Biochemist: This site on N-acetylglutamate synthase from Actinomycetes mixes aromatic and acidic side chains with backbone groups that need hydrogen-bond partners. How does a nanobody make up for the water it displaces from such a surface?

The target sequence is: MARSLDGLVLVPVADQAPGQVGTRTRFTYHEKDGEIWAGYAGGDVVRGHLVGTREGDRLDFRYVQLKRDGTTSSGHCVSTVVELPDGRVRLEESWEWESQPGSGTSVVEQVTEHDS

The starting nanobody, numbered sequentially along the chain, is: EVQLVESGGGLVQPGGSLTLSCAASGFTVSKYGMAWYRQAPGKKRELVAGIGVFGLLRYDDSVKGRFTISRDNAKNSVYLQMNSLRAEDTAVYYCARYVQTRLIPQRLVWGQGTLVTVSS

Structure prediction before any mutation:
């Protein structure tokens, strides 16, 4: 199993947020005993939360979020935990909304010192 | 530039078949959820079929068992096989792409549409 996500801060990689304005969405992940959760905000997200489980390097979670245009969405995401050569964590997300049609892939990575 | 170009529409008799094609450019279809919508005269544009990045399929109840969505990643294209067509399937059919990231508001990218007319 790759390193714990507990206390890690992740942001979307630059090419994964076309049209996003302002500060990138910032995720603060937590992990305990195979349970994962995070709060997130920034960019077009006013407030988001996710909760789920981890098995090996696979995350399986549901999320809910309020966006700047006043809309909400919720869905299901499966993420693969990847450790980068420099030791940072990358999450490769495959998500599908449950509140509306739509699905996609995205990537978030642990912030660097420049991002803090 | 992102573009979706539909083709394959036409006039067909009830019970007939058509295959719609959607050629995508400016992005990689395998990285996005893709869908077909349709709009009959005087009605709202409605989801017909969708294909997710995991391959998960979604169909409107009215087309289940008759329509099949598929994706060809090598051709960067999405297809809708329509069998056992009925008069109520008459509509302009649109290919659509969902947002790549769940972190921004949903904004579908639409093709220009292709007309399917089912008539005796």
């Amino acid at each position: 199993m790759a390193r714990s996500l507990d206390g890690l801060v992740l942001v979307p990689v630059a090419d994964q947020a076309p049209g996003q304005v302002g500060t990138r969405t910032r995720f603060t992940y937590h992990e305990k005993d195979g349970e994962i959760w995070a709060g997130y905000a920034g960019g077009d997200v006013v407030r988001g939360h996710l909760v789920g489980t981890r098995e090996g390097d696979r995350l399986d979670f549901r999320y809910v979020q309020l966006k700047r245009d006043g809309t909400t969405s919720s869905g299901h995401c499966v993420s693969t935990v990847v450790e980068l050569p420099d030791g940072r964590v990358r999450l490769e997300e495959s998500w599908e909304w449950e509140s509306q049609p739509g699905s996609g892939t995205s990537v978030v990575e642990q912030v660097t010192e420049h991002d803090s | 530039e992102v573009q979706l170009v539909e083709s394959g529409g036409g006039l067909v008799q009830p019970g007939g078949s058509l295959t719609l094609s959607c050629a995508a450019s400016g992005f990689t279809v395998s990285k996005y959820g893709m869908a077909w919508y349709r709009q009959a005269p005087g009605k709202k544009r409605e989801l017909v079929a969708g294909i997710g990045v995991f391959g998960l399929l979604r169909y409107d109840d009215s087309v289940k068992g008759r329509f099949t969505i598929s994706r060809d990643n090598a051709k960067n294209s999405v297809y809708l096989q329509m069998n056992s067509l009925r008069a109520e399937d008459t509509a302009v059919y649109y290919c659509a792409r969902y947002v790549q990231t769940r972190l921004i508001p949903q904004r579908l990218v639409w093709g220009q549409g292709t007309l399917v007319t089912v008539s005796s």

Structural biologist: We can compare variants with the best one so far, the working design. All structures and binding effects here are predictions, not experimental findings.

Biochemist: Should I expect F54Y/L56V/Y98R to leave binding intact, or change it?

Structural biologist: Expect a large change for the worse. In the starting design, F54 rests against target V78 and S94, L56 against target E96, and Y98 against target P101 and G102. The variant cannot be placed reliably, so I can't tell which change does the harm.

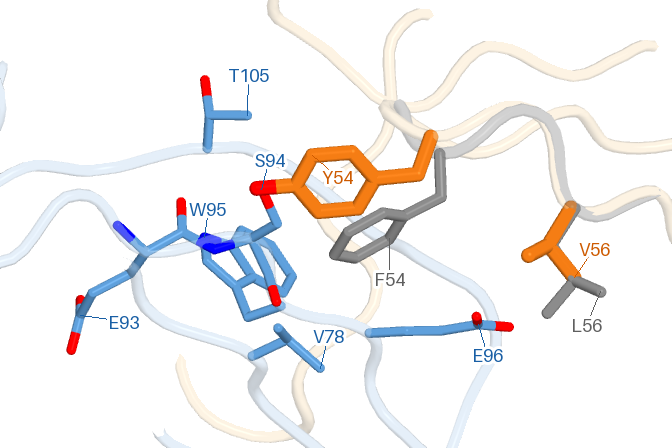
F54Y and L56V overlaid on the earlier pose near target V78, S94 and E96, with old side chains gray, new ones orange and target residues blue. The close-ups each come from a single predicted structure, whose polar contacts are dashed; the description keeps to bonds found in a majority of the models.

Biochemist: Would F54L/I104G make the binder better?

Structural biologist: Probably, yes, by a large predicted margin. In CDR2, L54 keeps the contacts with target V78 and S94, adds H76, C77 and E96, and makes a backbone hydrogen bond to E96. Leucine may fit there better than a flat ring. In CDR3, G104 trades isoleucine's contact with target Q20 for a backbone bond to target K67. Either change could be responsible, and both enter the working design.

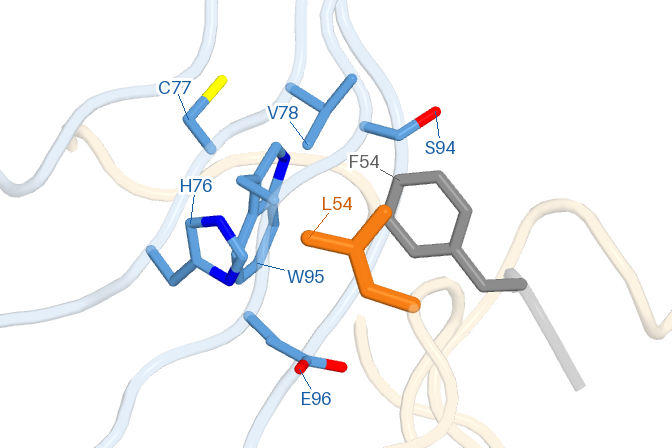
F54L beside target H76, C77, V78, S94 and E96.

Biochemist: Is R102G/L103H an improvement over the working design?

Structural biologist: No, it's a predicted step backward. R102 in CDR3 forms a salt bridge with target E93, hydrogen-bonds to Y40 and lies against Y63, W95 and W97, an acidic, aromatic setting that suits arginine's flat, charged tip. Glycine makes only a backbone bond with target T105. H103 loses leucine's contacts with target T25, F27, Y40 and V45, and the binder shifts position.

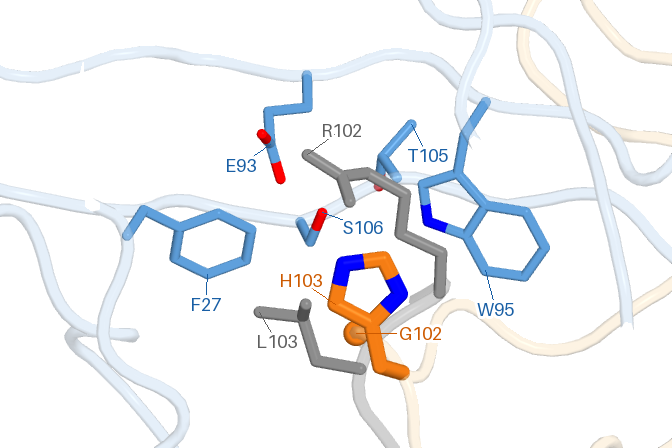
R102G/L103H near target F27, E93, W95 and T105, with the old binder overlaid on the new pose.

Biochemist: I only have budget for variants that improve binding. Does K31Q/G52S qualify?

Structural biologist: It doesn't; predicted binding drops sharply, and no dependable arrangement emerges. K31 in CDR1 touches target T105 and pairs backbones with it, which glutamine could in principle also do. G52 just grazes target E96 and S103, so there may be little room for a side chain, though this pair can't establish that.

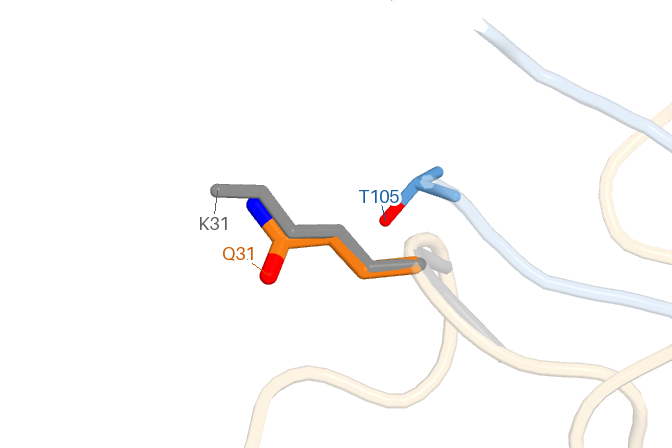
K31Q beside target T105, overlaid on the earlier pose.

Biochemist: Suppose I claim that V53T/G55N/L103H is a better binder. Agree or disagree?

Structural biologist: Disagree; it's predicted to bind far worse. V53 sits against target S94, S103 and G104. Threonine adds hydrogen bonds there, but these may only replace bonds to water. N55, like glycine, merely brushes target E96. H103 keeps target F27 and V45 but loses T25 and Y40, while neighboring R102 loses its bonds to target Y40 and Q65.

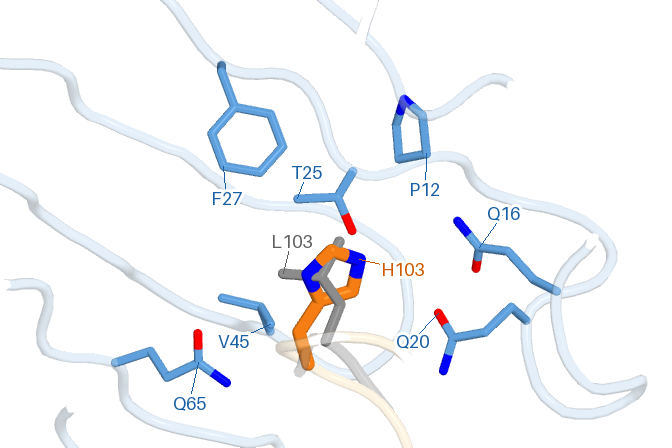
L103H among target T25, F27, V45 and Q65.

Biochemist: Compare G52H/V53W with the working design: which binds more tightly?

Structural biologist: The working design, by a wide predicted margin. Small residues beside target S94, E96 and S103 give way to bulky rings, and the variant finds no convincing fit. Crowding is a plausible cause.

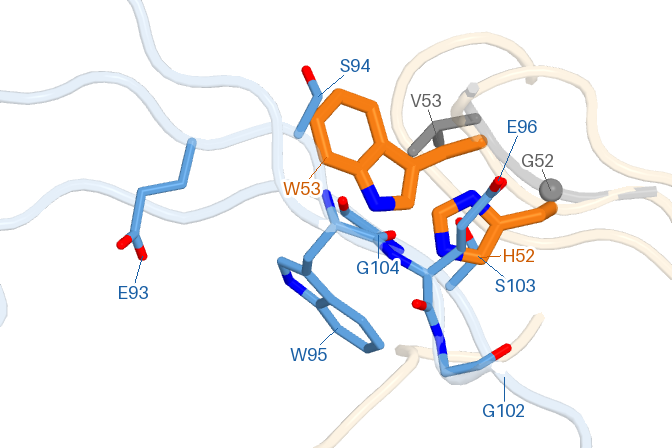
G52H/V53W overlaid on the earlier pose near target S94, E96, S103 and G104.

Biochemist: Should I expect R58T/Y98H to preserve binding, or change it?

Structural biologist: Change it, for the worse, the prediction says. R58 reaches from CDR2 to hydrogen-bond with the backbone of target E98 and Q100, whereas the shorter threonine makes no lasting contact. H98 stays against target P101 and G102 and adds a bond to the G102 backbone. That makes losing arginine the likelier cause, without isolating it.

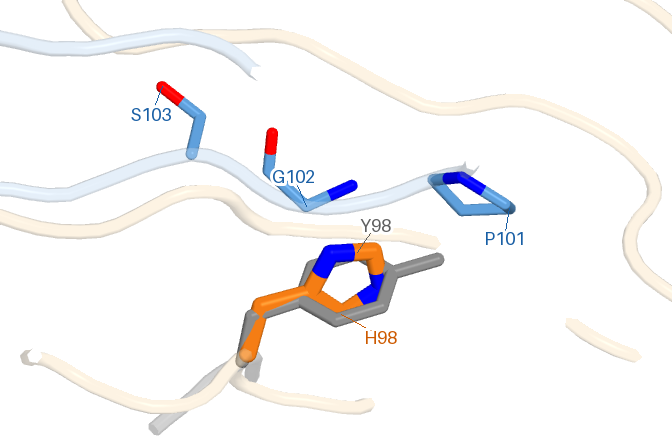
Y98H beside target P101, G102 and S103.

Biochemist: Would Y98F/T101L improve the binder?

Structural biologist: Probably not; it looks worse as modelled. F98 keeps tyrosine's contacts with target P101 and G102, and L101, like threonine, only skims target W95. However, R102 loses its bonds to target Y40 and Q65, and binder G104 its bond to target K67, so the cost may come from disturbing CDR3.

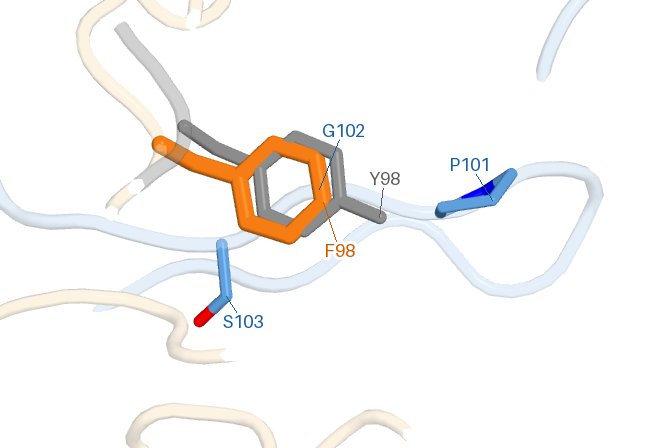
Y98F beside target P101, G102 and S103.

Biochemist: Is V53I/L56N/R102L an improvement for binding the target?

Structural biologist: No, it's predicted to be a long step backward, with no trustworthy placement. Leucine cannot reproduce R102's salt bridge to target E93. Isoleucine also adds bulk near target S94 and S103, and asparagine replaces the leucine lying against target E96, so the blame may be shared.

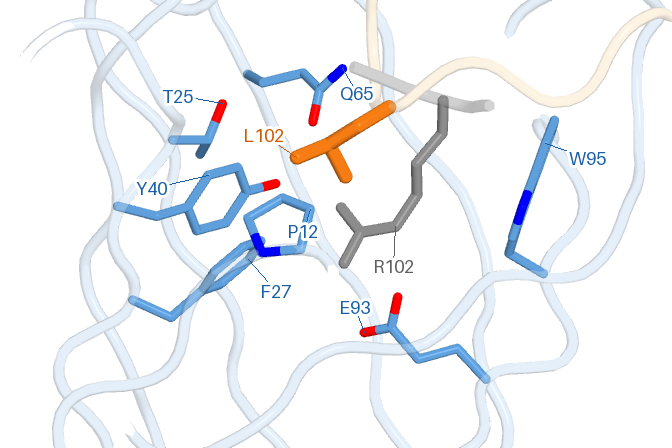
R102L overlaid on the earlier pose near target Y40, Q65, E93 and W95.

Biochemist: If I pay only for better binding, does Y98V/T101S qualify?

Structural biologist: It doesn't; computed binding falls steeply. Valine may be too short to cover target P101 and G102 as the Y98 ring does, while T101 has only glancing contact with target W95 and W97 to lose. The variant's position is too uncertain to confirm this.

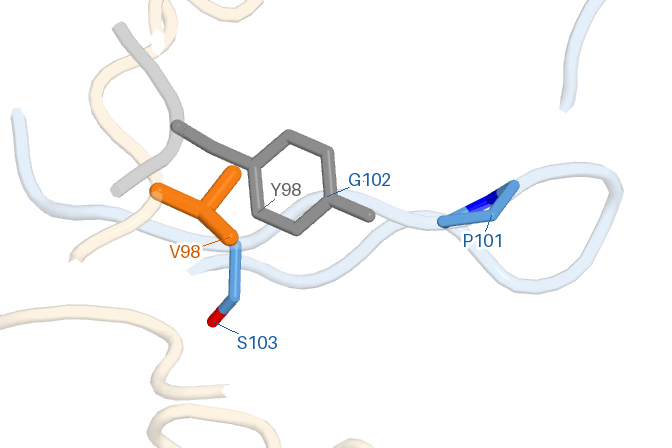
Y98V with target P101, G102 and S103.

Biochemist: Claim: G52Q/V53W binds better than the working design. Agree or disagree?

Structural biologist: Disagree; it's expected to bind much worse, and has no settled fit. Both positions again grow where glycine and valine lie close to target S103. Since V53W recurs, I can't judge glutamine separately.

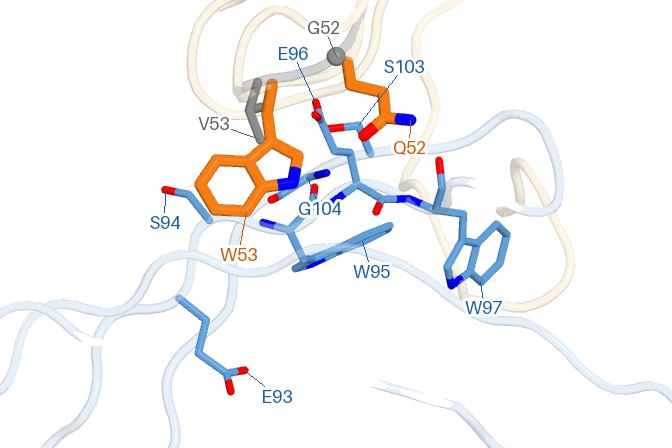
G52Q/V53W overlaid on the earlier pose near target S94, E96 and S103.

Biochemist: Between L54N/G55H and the working design, which binds more tightly?

Structural biologist: The working design is predicted to, by far. Asparagine puts a polar amide where leucine nestles against target H76, C77 and V78, and histidine replaces a glycine near target E96 that may help CDR2 turn. Both explanations are inferences, as the variant has no reliable binding geometry.

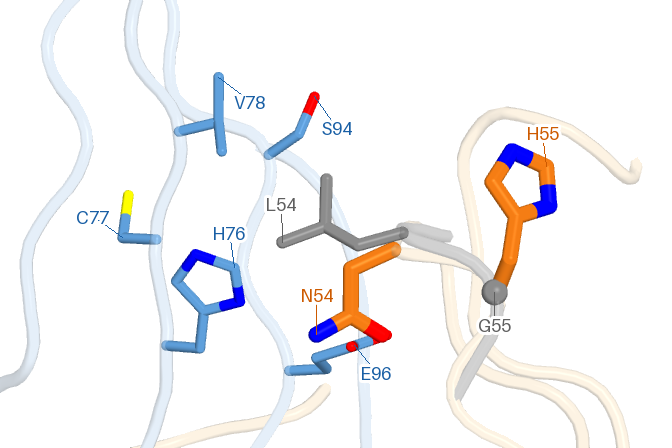
L54N/G55H overlaid on the earlier pose near target H76, C77, V78 and E96.

Biochemist: Should I expect Y32H/Y98W/Q100M to leave binding intact, or alter it?

Structural biologist: Expect it to change for the better. W98 extends tyrosine's coverage of target P101 and G102 to S103. M100 lies against target W95, W97 and G102, where glutamine made only faint contact, and sulfur often pairs well with aromatic rings. H32 gives up tyrosine's light touch on target S103 and G104. Nearby, R102 gains contact with target F61 and a backbone bond to target W97. No change earns the credit alone, and all three carry forward.

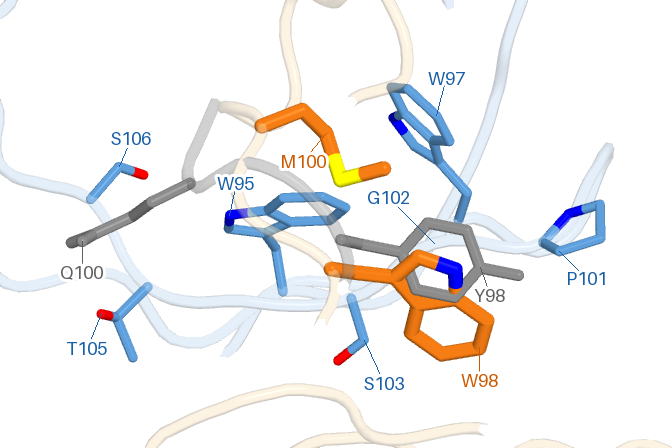
Q100M and Y98W near target W95, W97, P101, G102 and S103.

Biochemist: Would L56Y/T101Y make the binder better?

Structural biologist: Probably not; the prediction looks worse. Y56 keeps leucine's hold on target E96 and adds hydrogen bonds to target H76 and E98. Y101 reaches target Q16, A17 and P18, whereas threonine scarcely touched anything. Some contacts go, including R58's bond to the target E98 backbone, but the contacts don't clearly explain the decline.

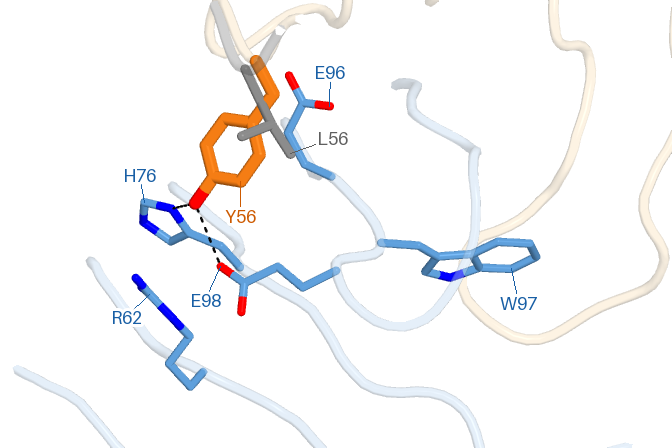
L56Y near target H76, E96 and E98.

Biochemist: Is G33D/L54F/G55D an improvement over the working design?

Structural biologist: No, it's a large predicted setback, without a credible bound arrangement. G33 lies near target S103 and G104, and the G55 backbone bonds to target E96. Aspartates add bulk at both, and D55 may be repelled by that glutamate. F54 also restores the ring in place of the more widely contacting leucine.

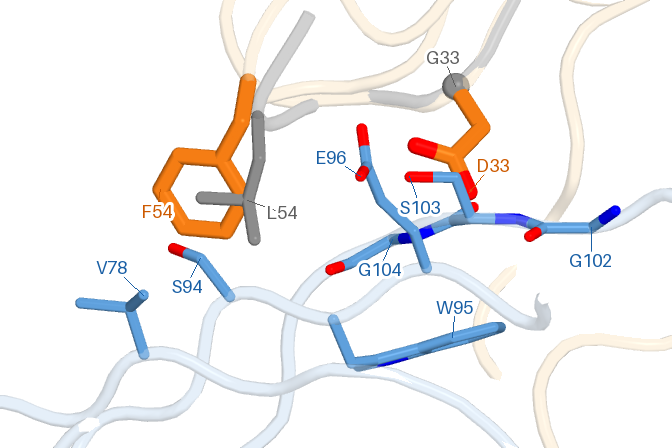
L54F and G33D overlaid on the earlier pose near target V78, S94, E96 and S103.

Biochemist: On the same budget, does G52D/R102K/G104L qualify?

Structural biologist: It doesn't; expected binding goes far down, and the new contacts can't be assigned. Lysine keeps the charge for target E93 but lacks arginine's flat tip, which may matter beside target Y63 and W95. The other changes replace glycines near target E96 and K67, possibly straining both binder loops.

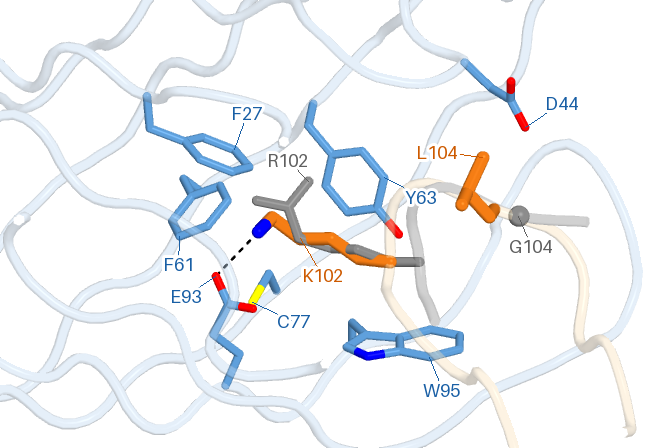
R102K and G104L with target D44, F61, Y63, E93 and W95.

Biochemist: I claim W98Y/M100G is a better binder than the working design. Do you agree?

Structural biologist: Agreed, it's predicted to bind better, and both changes stay. Yet Y98 keeps target P101 and G102 while losing S103, and G100 gives up methionine's packing for a faint touch on target W95. The gains are elsewhere: V53 meets target S103, L54 regains target C77, and L103 regains target F27. Other contacts disappear, including framework L47 against target P101. Smaller residues may let the loops settle, but the contacts explain this only partly.

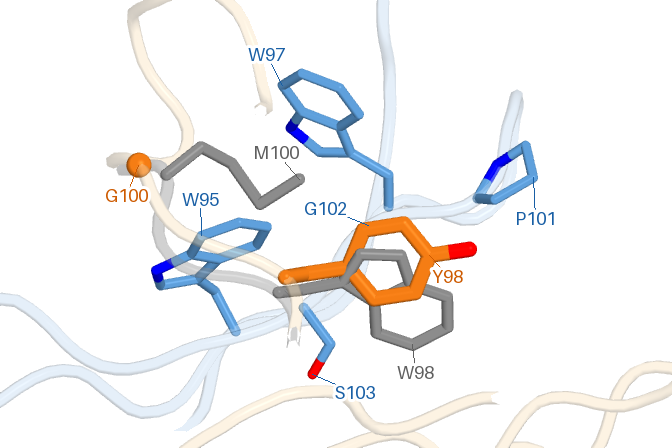
W98Y/M100G near target W95, W97, P101, G102 and S103.

Biochemist: Compare Y98F/Q106T with the working design: which binds more tightly?

Structural biologist: Neither; they look about equivalent as modelled, so the working design stands. F98 covers target P101 and G102 as tyrosine does, suggesting the hydroxyl matters little here. T106 keeps glutamine's contact with target W97 but loses target G102.

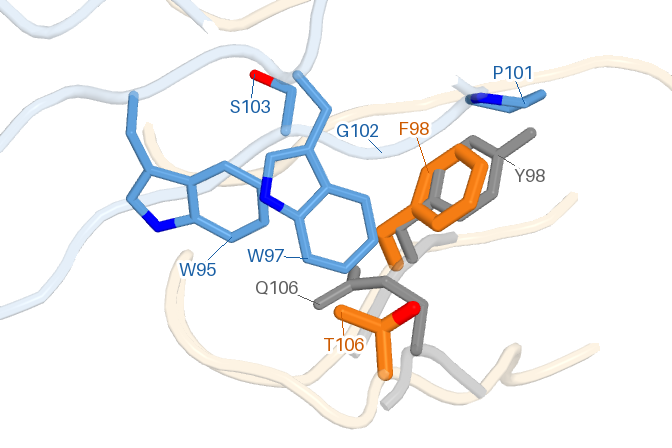
Y98F/Q106T near target W97, P101 and G102.

Biochemist: Which design is best overall?

Structural biologist: The one produced by W98Y/M100G. It differs from the start by Y32H/F54L/Q100G/I104G and is predicted to bind far better, with a confidently modelled interface.

Its sequence is: EVQLVESGGGLVQPGGSLTLSCAASGFTVSKHGMAWYRQAPGKKRELVAGIGVLGLLRYDDSVKGRFTISRDNAKNSVYLQMNSLRAEDTAVYYCARYVGTRLGPQRLVWGQGTLVTVSS

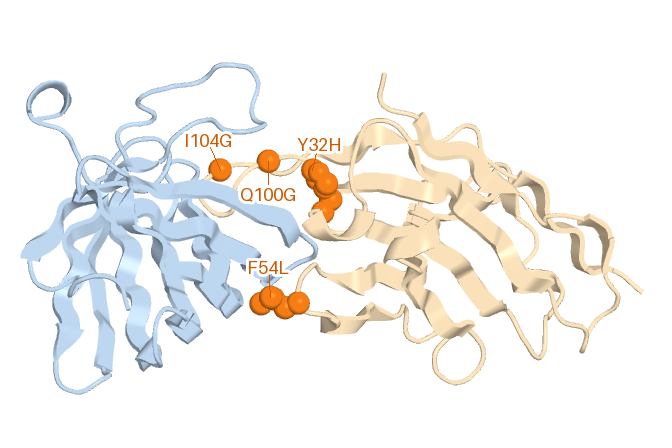
The whole final complex, with the target pale blue, the binder pale orange and side chains that differ from the start as orange spheres.

Biochemist: So what does this target want from a binder?

Structural biologist: In CDR3, the predictions favor arginine at 102, pairing with target E93 among aromatic rings, and leucine at 103 against target T25, F27, Y40 and V45. They favor an aromatic ring at 98 over target P101 and G102, where tyrosine, tryptophan and phenylalanine can each serve. Glycine is accommodated at binder positions 100 and 104.

In CDR2, they favor compact nonpolar V53 and L54 near target S94, flanked by glycines, with the backbone from 53 to 56 bonding to target E96. The long side chain of R58 reaches the backbone of target E98 and Q100. In CDR1, K31 and G33 pair backbones with target T105 and S103.

The predictions disfavor designs that add side chains at binder positions 33, 52 or 55, enlarge 53 or 101, make 54 or 103 polar, or replace R58 or R102. Those changes come in combinations, so each warning is tentative. Extra contacts alone don't assure better predicted binding; the favored side chains are those that leave the backbone bonds and the R102 salt bridge in place.